Researcher: The target is a dihydrofolate reductase from Bacteroidota, an enzyme that makes tetrahydrofolate. The binder is a minibinder of 86 residues. Here are both chains.
Target sequence: MIAAVGNNFELGLNNQLLCHLPADLKYFKSTTLGCPVIMGDKTWVSLPKKPLPNRRNIVITLNKEAQYEGCELVHTLEDAMALVKDEKESFIIGGATIYALFINIVGKLYLTRIHSDFKADVYFPKIDENDWNLIEETFVPKDENNKYDLTFQTFLRKDSL
Starting binder sequence: QLSEKMQAIYDALQELALRLAEKDENAEVYMFIEPDDDPDGPEFYVEIINDDDDDGDYLRINVGVYDEETGENYIIYIDIFFDLNQ
How does the starting design sit?

Modeller: Mostly through its first strand, residues 28 to 34, which runs past three parts of the target: the loop at Leu17 to His20, the helix carrying Leu25, Lys26 and Lys29, and the loop from Pro48 to Arg55. Binder Tyr30 packs on Leu25, Met31 on Pro48, and Phe32 on Leu17, Cys19 and His20. Glu28 forms a salt bridge with Arg55. Helix 1 adds Gln14 at Pro48 and Leu18 at Lys49, while strands 2 to 4 cover Lys26, His20 and Asn145. All of this is modelled, and so is every outcome we discuss: a computed shift in binding, with no experiment behind it.

Researcher: Round one has three swaps together: Asp24→Glu, Ala27→Tyr and Glu34→Lys. In the loop before strand 1, Asp24 only grazes target Lys49, and Ala27 bonds to Lys49 through its backbone. On strand 1, Glu34 has a salt bridge with target Lys147. I'd welcome your opinion on whether the trio pushes the binder's affinity up or down.

Modeller: Down, and by a large predicted margin, so the starting design remains the running best. The model no longer finds a placement it trusts, which leaves no new contacts to read. Lysine at 34 would put positive charge near positive Lys147, a plausible contributor, but the three swaps can't be separated.

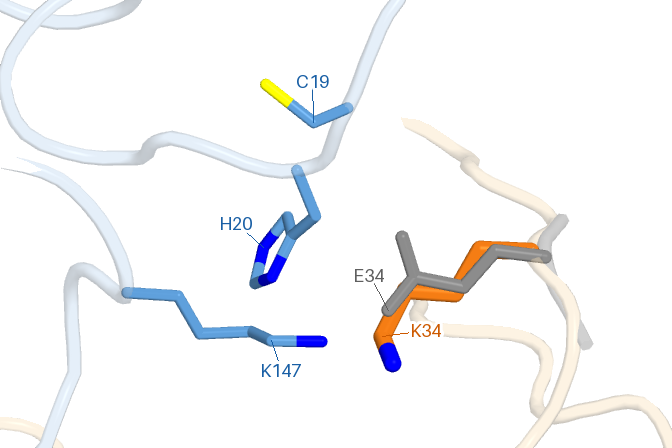
Glu34→Lys laid onto the earlier design's pose, with target Cys19, His20 and Lys147; the old side chain is gray, the new one orange and the target's residues blue. Here and below, any dashes link polar atoms that lie close in one sampled model; some don't hold up in repeat predictions, and the text doesn't count them.

Researcher: Next, Tyr58→Glu on strand 3. The tyrosine packs on target Pro22 and Lys26. For binding to the target, is this variant an upgrade or a downgrade?

Modeller: An upgrade, according to the predictions, and it becomes the running best. Glu58 forms a salt bridge with Lys26, and binder Arg60 now packs on Pro22, though Ile49 lets go of Asn145. The likely reason is charge: an acid suits a lysine.

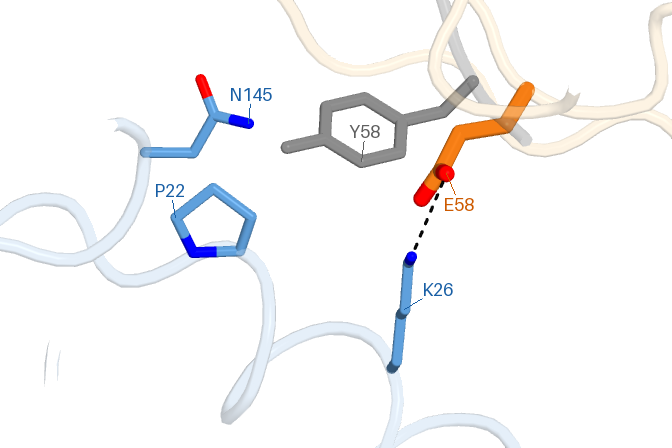
Tyr58→Glu, with target Pro22, Lys26 and Asn145.

Researcher: Back to the loop before strand 1, with Ala27→Trp alone. Ala27 offers Lys49 a backbone hydrogen bond. Does the swap help or hurt?

Modeller: It hurts, as modelled, and the running best stays. The backbone bond to Lys49 survives, and binder Tyr30 even gains contact with Phe28. The contacts don't account for the loss; the sheer bulk of tryptophan may be poorly tolerated here.

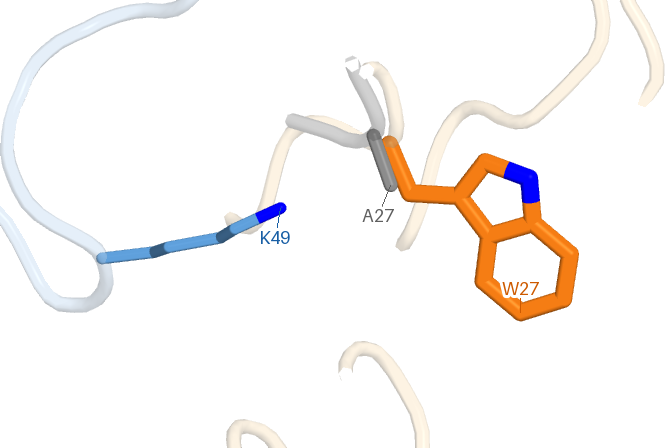
Ala27→Trp, with target Lys49.

Researcher: Now Glu34→His by itself, giving up the strand 1 glutamate that pairs with Lys147. Rate it as a modification to the binder's binding.

Modeller: Harmful, most likely, so the running best is unchanged. The histidine side chain hydrogen-bonds to the backbone of Leu17 and packs on Leu18 and Cys19. In exchange, the Lys147 salt bridge goes, along with Asp37's own bridge to Lys147 and Gln14's bond to the Pro48 backbone. Those lost polar contacts probably outweigh the new ones.

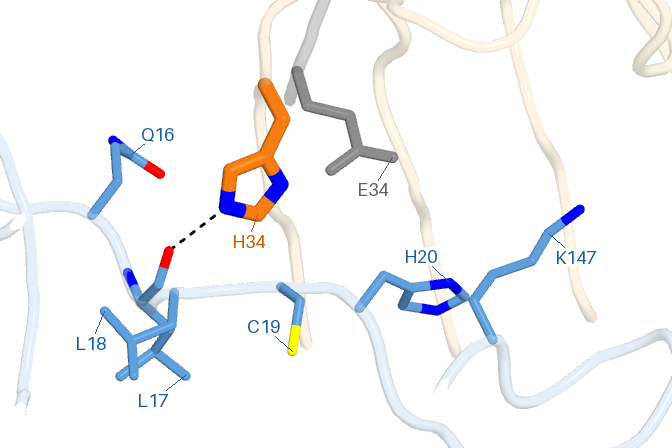
Glu34→His, with target Gln16, Leu17, Leu18, Cys19, His20 and Lys147.

Researcher: On helix 1, Leu18→Phe. The leucine rests against Lys49. Which direction does the affinity for the target move?

Modeller: Downward, in the model's estimate; the running best holds. Phe18 keeps no lasting contact with the target, and the Gln14 and Asp37 bonds disappear too. The larger aromatic ring seems not to fit where leucine did.

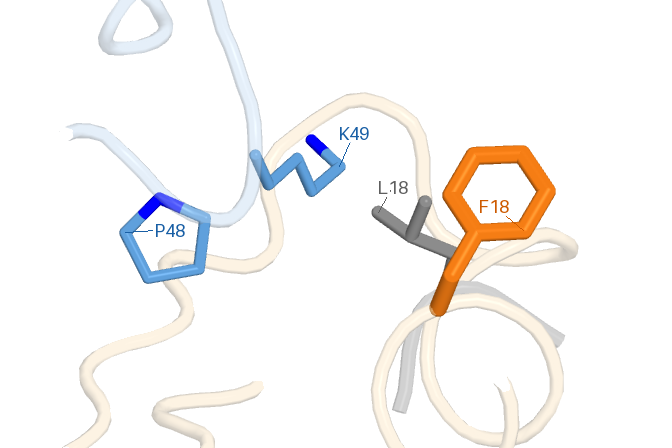
Leu18→Phe, with target Pro48 and Lys49.

Researcher: Asp37→Arg, in the loop after strand 1, replaces an acid that pairs with Lys147. Does the predicted affinity go up or down, in your opinion?

Modeller: Neither direction, it seems, and the running best is kept. Arg37 has no stable partner on the target, as expected with positive Lys147 nearby. Losing that salt bridge costs little here, which suggests it was contributing little.

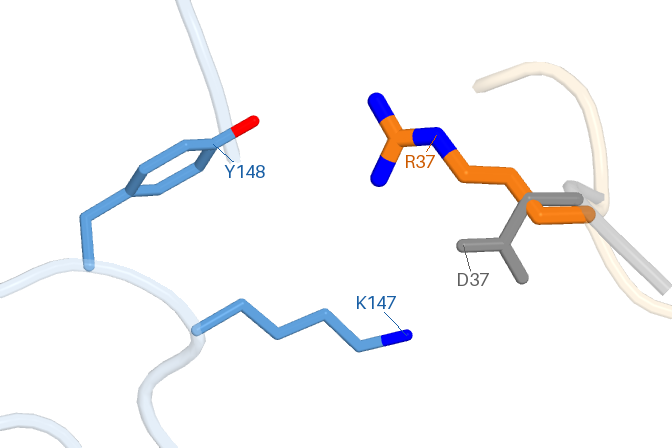
Asp37→Arg, with target Lys147 and Tyr148.

Researcher: At the start of strand 1, Glu28→Asp shortens an acid that packs on Lys29 and Pro53 and pairs with Arg55. Upgrade or downgrade?

Modeller: An upgrade, by prediction, and the new running best. Asp28 keeps Arg55 and Lys29 but leaves Pro53. Elsewhere, the backbones of Asp24 and Phe81 gain hydrogen bonds to Lys49 and Lys29, while Val29 loses Pro48 and Asp51 loses its bridge to Lys26. Perhaps the shorter acid keeps the charge pairing and lets the neighbouring segments settle closer.

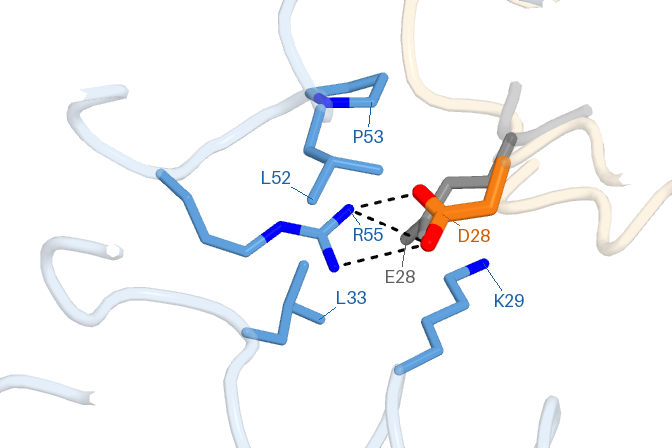
Glu28→Asp, with target Lys29, Leu33, Leu52, Pro53 and Arg55.

Researcher: Phe32→Gln, mid-strand 1. The phenylalanine packs along target residues Gln16 to His20. Does it help or hurt?

Modeller: Neither, as far as the predictions show, so the running best stays. Gln32 still packs on Leu17 and His20, and its side chain hydrogen-bonds to the Cys19 backbone. Tyr30 gains Phe28, while Gln14 and Ile33 each lose a hydrogen bond. A polar side chain can apparently make up here for the lost greasy surface.

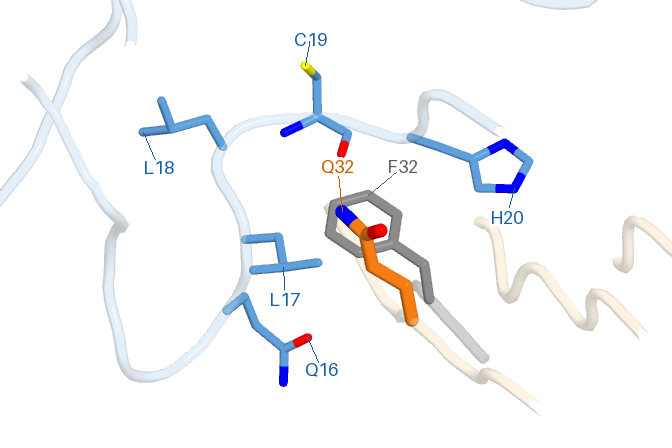
Phe32→Gln, with target Gln16, Leu17, Leu18, Cys19 and His20.

Researcher: Ile49→Leu on strand 2, where the isoleucine just brushes Asn145. How would you rate it?

Modeller: Neutral, most likely, with no change to the running best. Leu49 brushes Asn145 in the same way, and the two side chains are alike in size and greasiness.

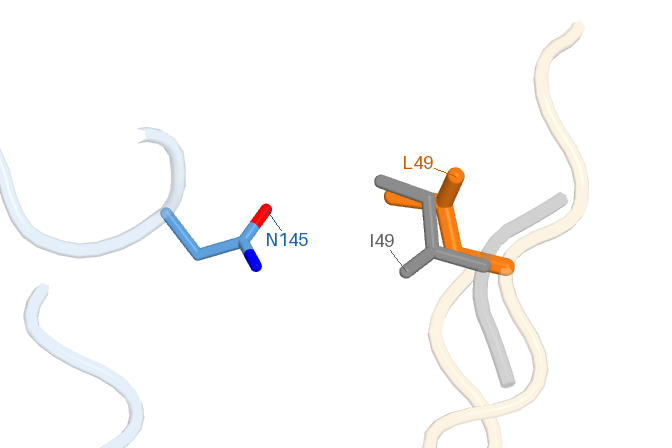
Ile49→Leu, with target Asn145.

Researcher: Met31→Val on strand 1. The methionine packs on Pro48. Which way does affinity move?

Modeller: Downward, on the computed ranking; the running best stands. Val31 still meets Pro48, but Gln14 loses its bond to the Pro48 backbone, and Phe32 loses Gln16 and Leu18. Valine is smaller, so it probably fills the space less well.

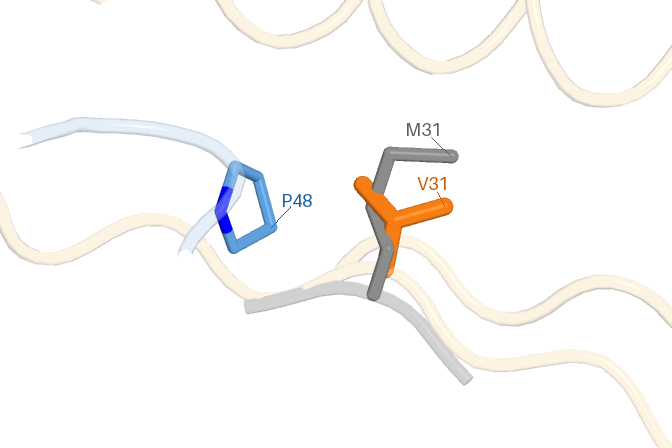
Met31→Val, with target Pro48.

Researcher: Gln14→Tyr on helix 1. Gln14 packs on Pro48 and hydrogen-bonds to its backbone through the side chain. Up or down, would you say?

Modeller: Down, the model expects, leaving the running best in place. Yet Tyr14 makes the same two contacts with Pro48, so the listed contacts don't explain the drop.

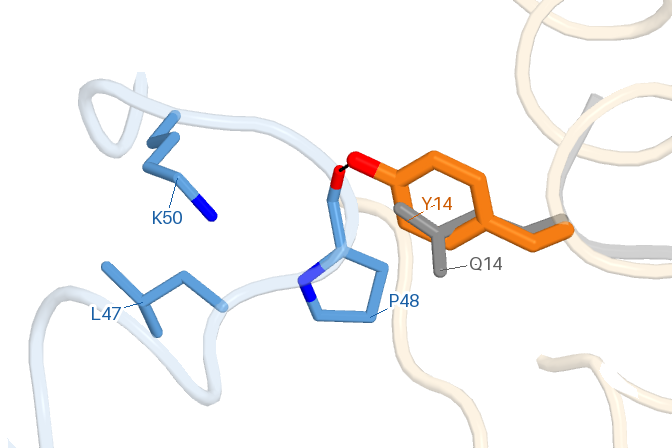
Gln14→Tyr, with target Leu47, Pro48 and Lys50.

Researcher: Three at once: Glu25→Asn, Ala27→Met and Val29→Leu. The first two residues bond to Lys49 through their backbones, and Val29, on strand 1, packs on Lys49. Is the variant an upgrade or a downgrade?

Modeller: A downgrade, in the predictions, and the running best remains. Asn25 drops its Lys49 bond and only skims Pro53 and Asn54. Met27 keeps its own bond, and Leu29 adds Pro48. Asp24 loses its Lys49 bond as Ala21 gains one, and Lys26 trades Glu58 for Asp51. The blame can't be divided among the three.

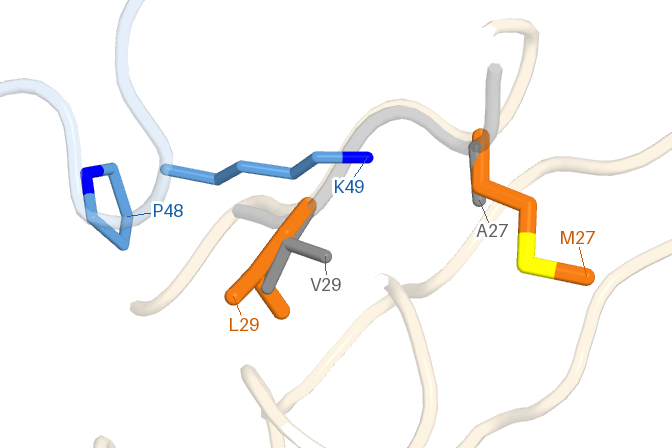
Val29→Leu and Ala27→Met, with target Pro48 and Lys49.

Researcher: Glu58→Gln revisits strand 3, removing the charge that pairs with Lys26. Does it help or hurt?

Modeller: Neither, by the model's reckoning; the running best is retained. Gln58 has only a glancing touch on Lys26, but Asp53 picks up a salt bridge to that lysine, and Asn26 packs on Asn54. Another acid nearby may be covering for the missing charge.

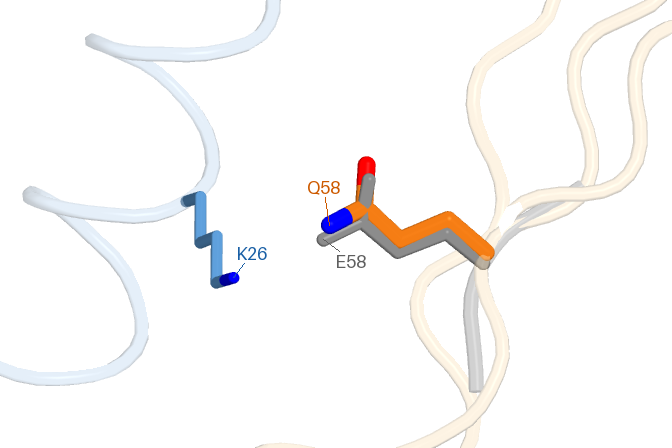
Glu58→Gln, with target Lys26.

Researcher: Tyr30→Asp, on strand 1, where the tyrosine packs on Leu25. Your rating?

Modeller: Harmful, most likely, and the running best stays put. Asp30 still reaches Leu25, and Lys26 swaps its Glu58 bridge for one with Asp51. A small charged group is probably a poor match for greasy Leu25.

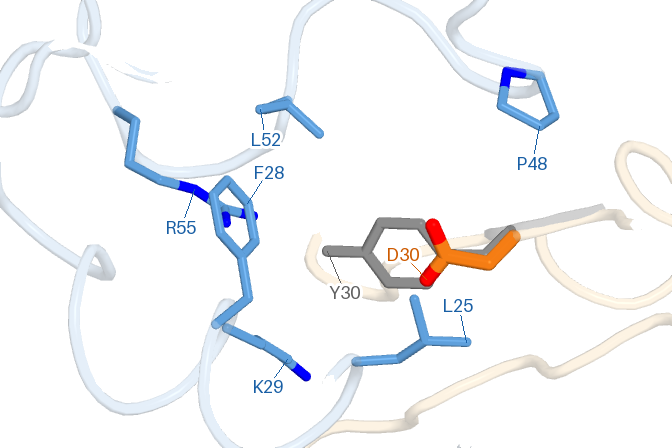
Tyr30→Asp, with target Leu25, Phe28, Lys29, Pro48, Leu52 and Arg55.

Researcher: Glu25→Gln, in the loop before strand 1. Glu25 bonds to Lys49 through its backbone. Which direction does affinity move?

Modeller: Nowhere, on prediction; it stays put, and so does the running best. The backbone bond persists, which fits a side chain that matters little, although Glu58 loses its bridge to Lys26.

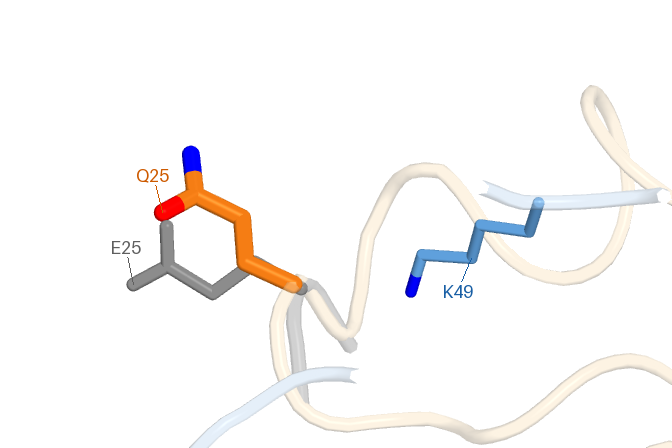
Glu25→Gln, with target Lys49.

Researcher: Asp83→Glu, in a loop near the binder's end, where the aspartate barely reaches Lys29 and Asn54. Up or down?

Modeller: Neither, as computed, and the running best is unchanged. Glu83 does form a salt bridge with Lys29, and Tyr30 gains Phe28. One more charge pair at the edge seems to add little.

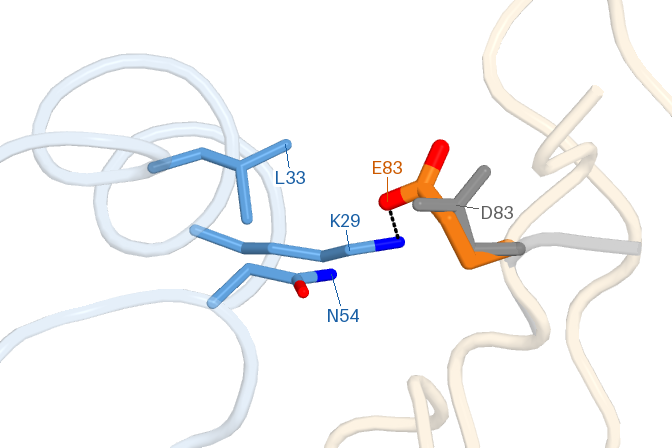
Asp83→Glu, with target Lys29, Leu33 and Asn54.

Researcher: A trio: Phe32→Gln, Glu34→His and Arg60→His. Phe32 packs along Gln16 to His20, Glu34 pairs with Lys147, and Arg60, on strand 3, packs on Pro22 and Asn145 and hydrogen-bonds to Asn145. Upgrade or downgrade?

Modeller: An upgrade, the predictions say, and the new running best. Gln32 packs on Leu17 and His20, His34 packs on Cys19, and His60 merely skims Pro22. Val29 gains Pro48 and Asp53 gains a bridge to Lys26, while Gln14 loses its bond to the Pro48 backbone. Phe32→Gln alone was neutral and Glu34→His alone was harmful on an earlier background, while Arg60→His was never tried alone. The gain belongs to the combination, and the contacts don't show why.

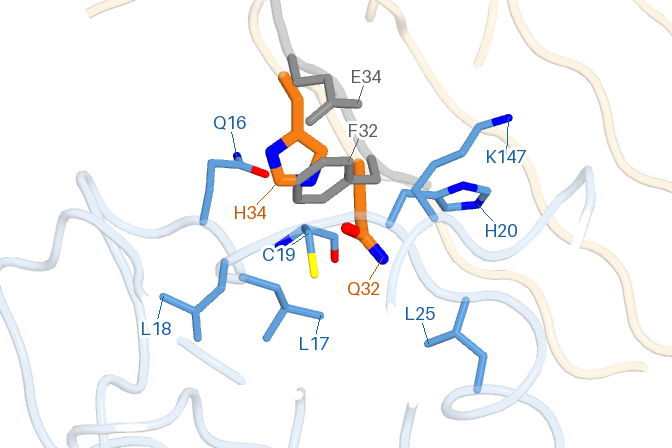
Phe32→Gln and Glu34→His, with target Gln16, Leu17, Leu18, Cys19, His20, Leu25 and Lys147.

Researcher: That completes the rounds. What is the overall best?

Modeller: The design from that trio. It carries Glu28→Asp, Phe32→Gln, Glu34→His, Tyr58→Glu and Arg60→His, and is predicted to bind far better than the start, in a pose the model holds with confidence.
Final binder sequence: QLSEKMQAIYDALQELALRLAEKDENADVYMQIHPDDDPDGPEFYVEIINDDDDDGDELHINVGVYDEETGENYIIYIDIFFDLNQ

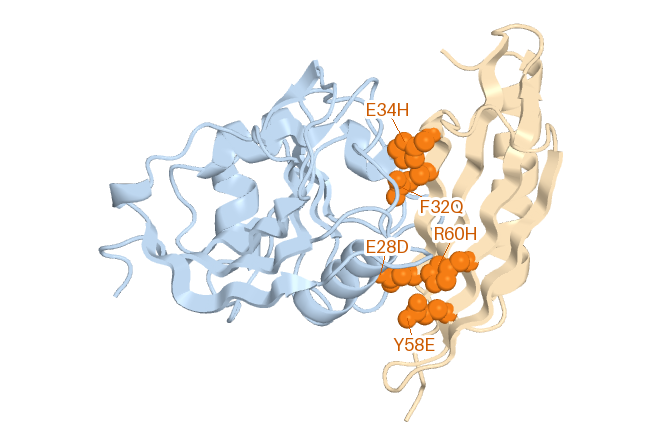
The whole final complex, target pale blue and binder pale orange, with the side chains that differ from the start as orange spheres.

Researcher: So what does this target want from a binder?

Modeller: The predictions favor a first strand that alternates its chemistry to match the surface. Position 28 wants a short acid for Arg55 and Lys29. Position 30 wants an aromatic against Leu25, not an acid, and position 31 a long, greasy methionine at Pro48 rather than valine. On helix 1, they favor leucine at 18 over phenylalanine, and glutamine at 14 over tyrosine.

Near Lys26, acids fit well. Position 58 does better with glutamate than tyrosine, but glutamine ranks level, so the exact charge there isn't essential while other acids stand close.

The loop at 24 to 27 works largely through its backbone on Lys49. Keep alanine at 27: tryptophan hurts alone, and tyrosine and methionine appear only in losing combinations. Position 25 accepts glutamine.

Position 32 takes phenylalanine or glutamine. Position 34 depends on context: histidine loses alone yet sits in the winning trio, and lysine appears only in the trio that fails badly. Positions 37, 49 and 83 tolerate the swaps tried, so they offer little leverage. Above all, avoid bulk at 18 and 27, and don't count contacts as proof: several swaps keep or gain them without any predicted benefit.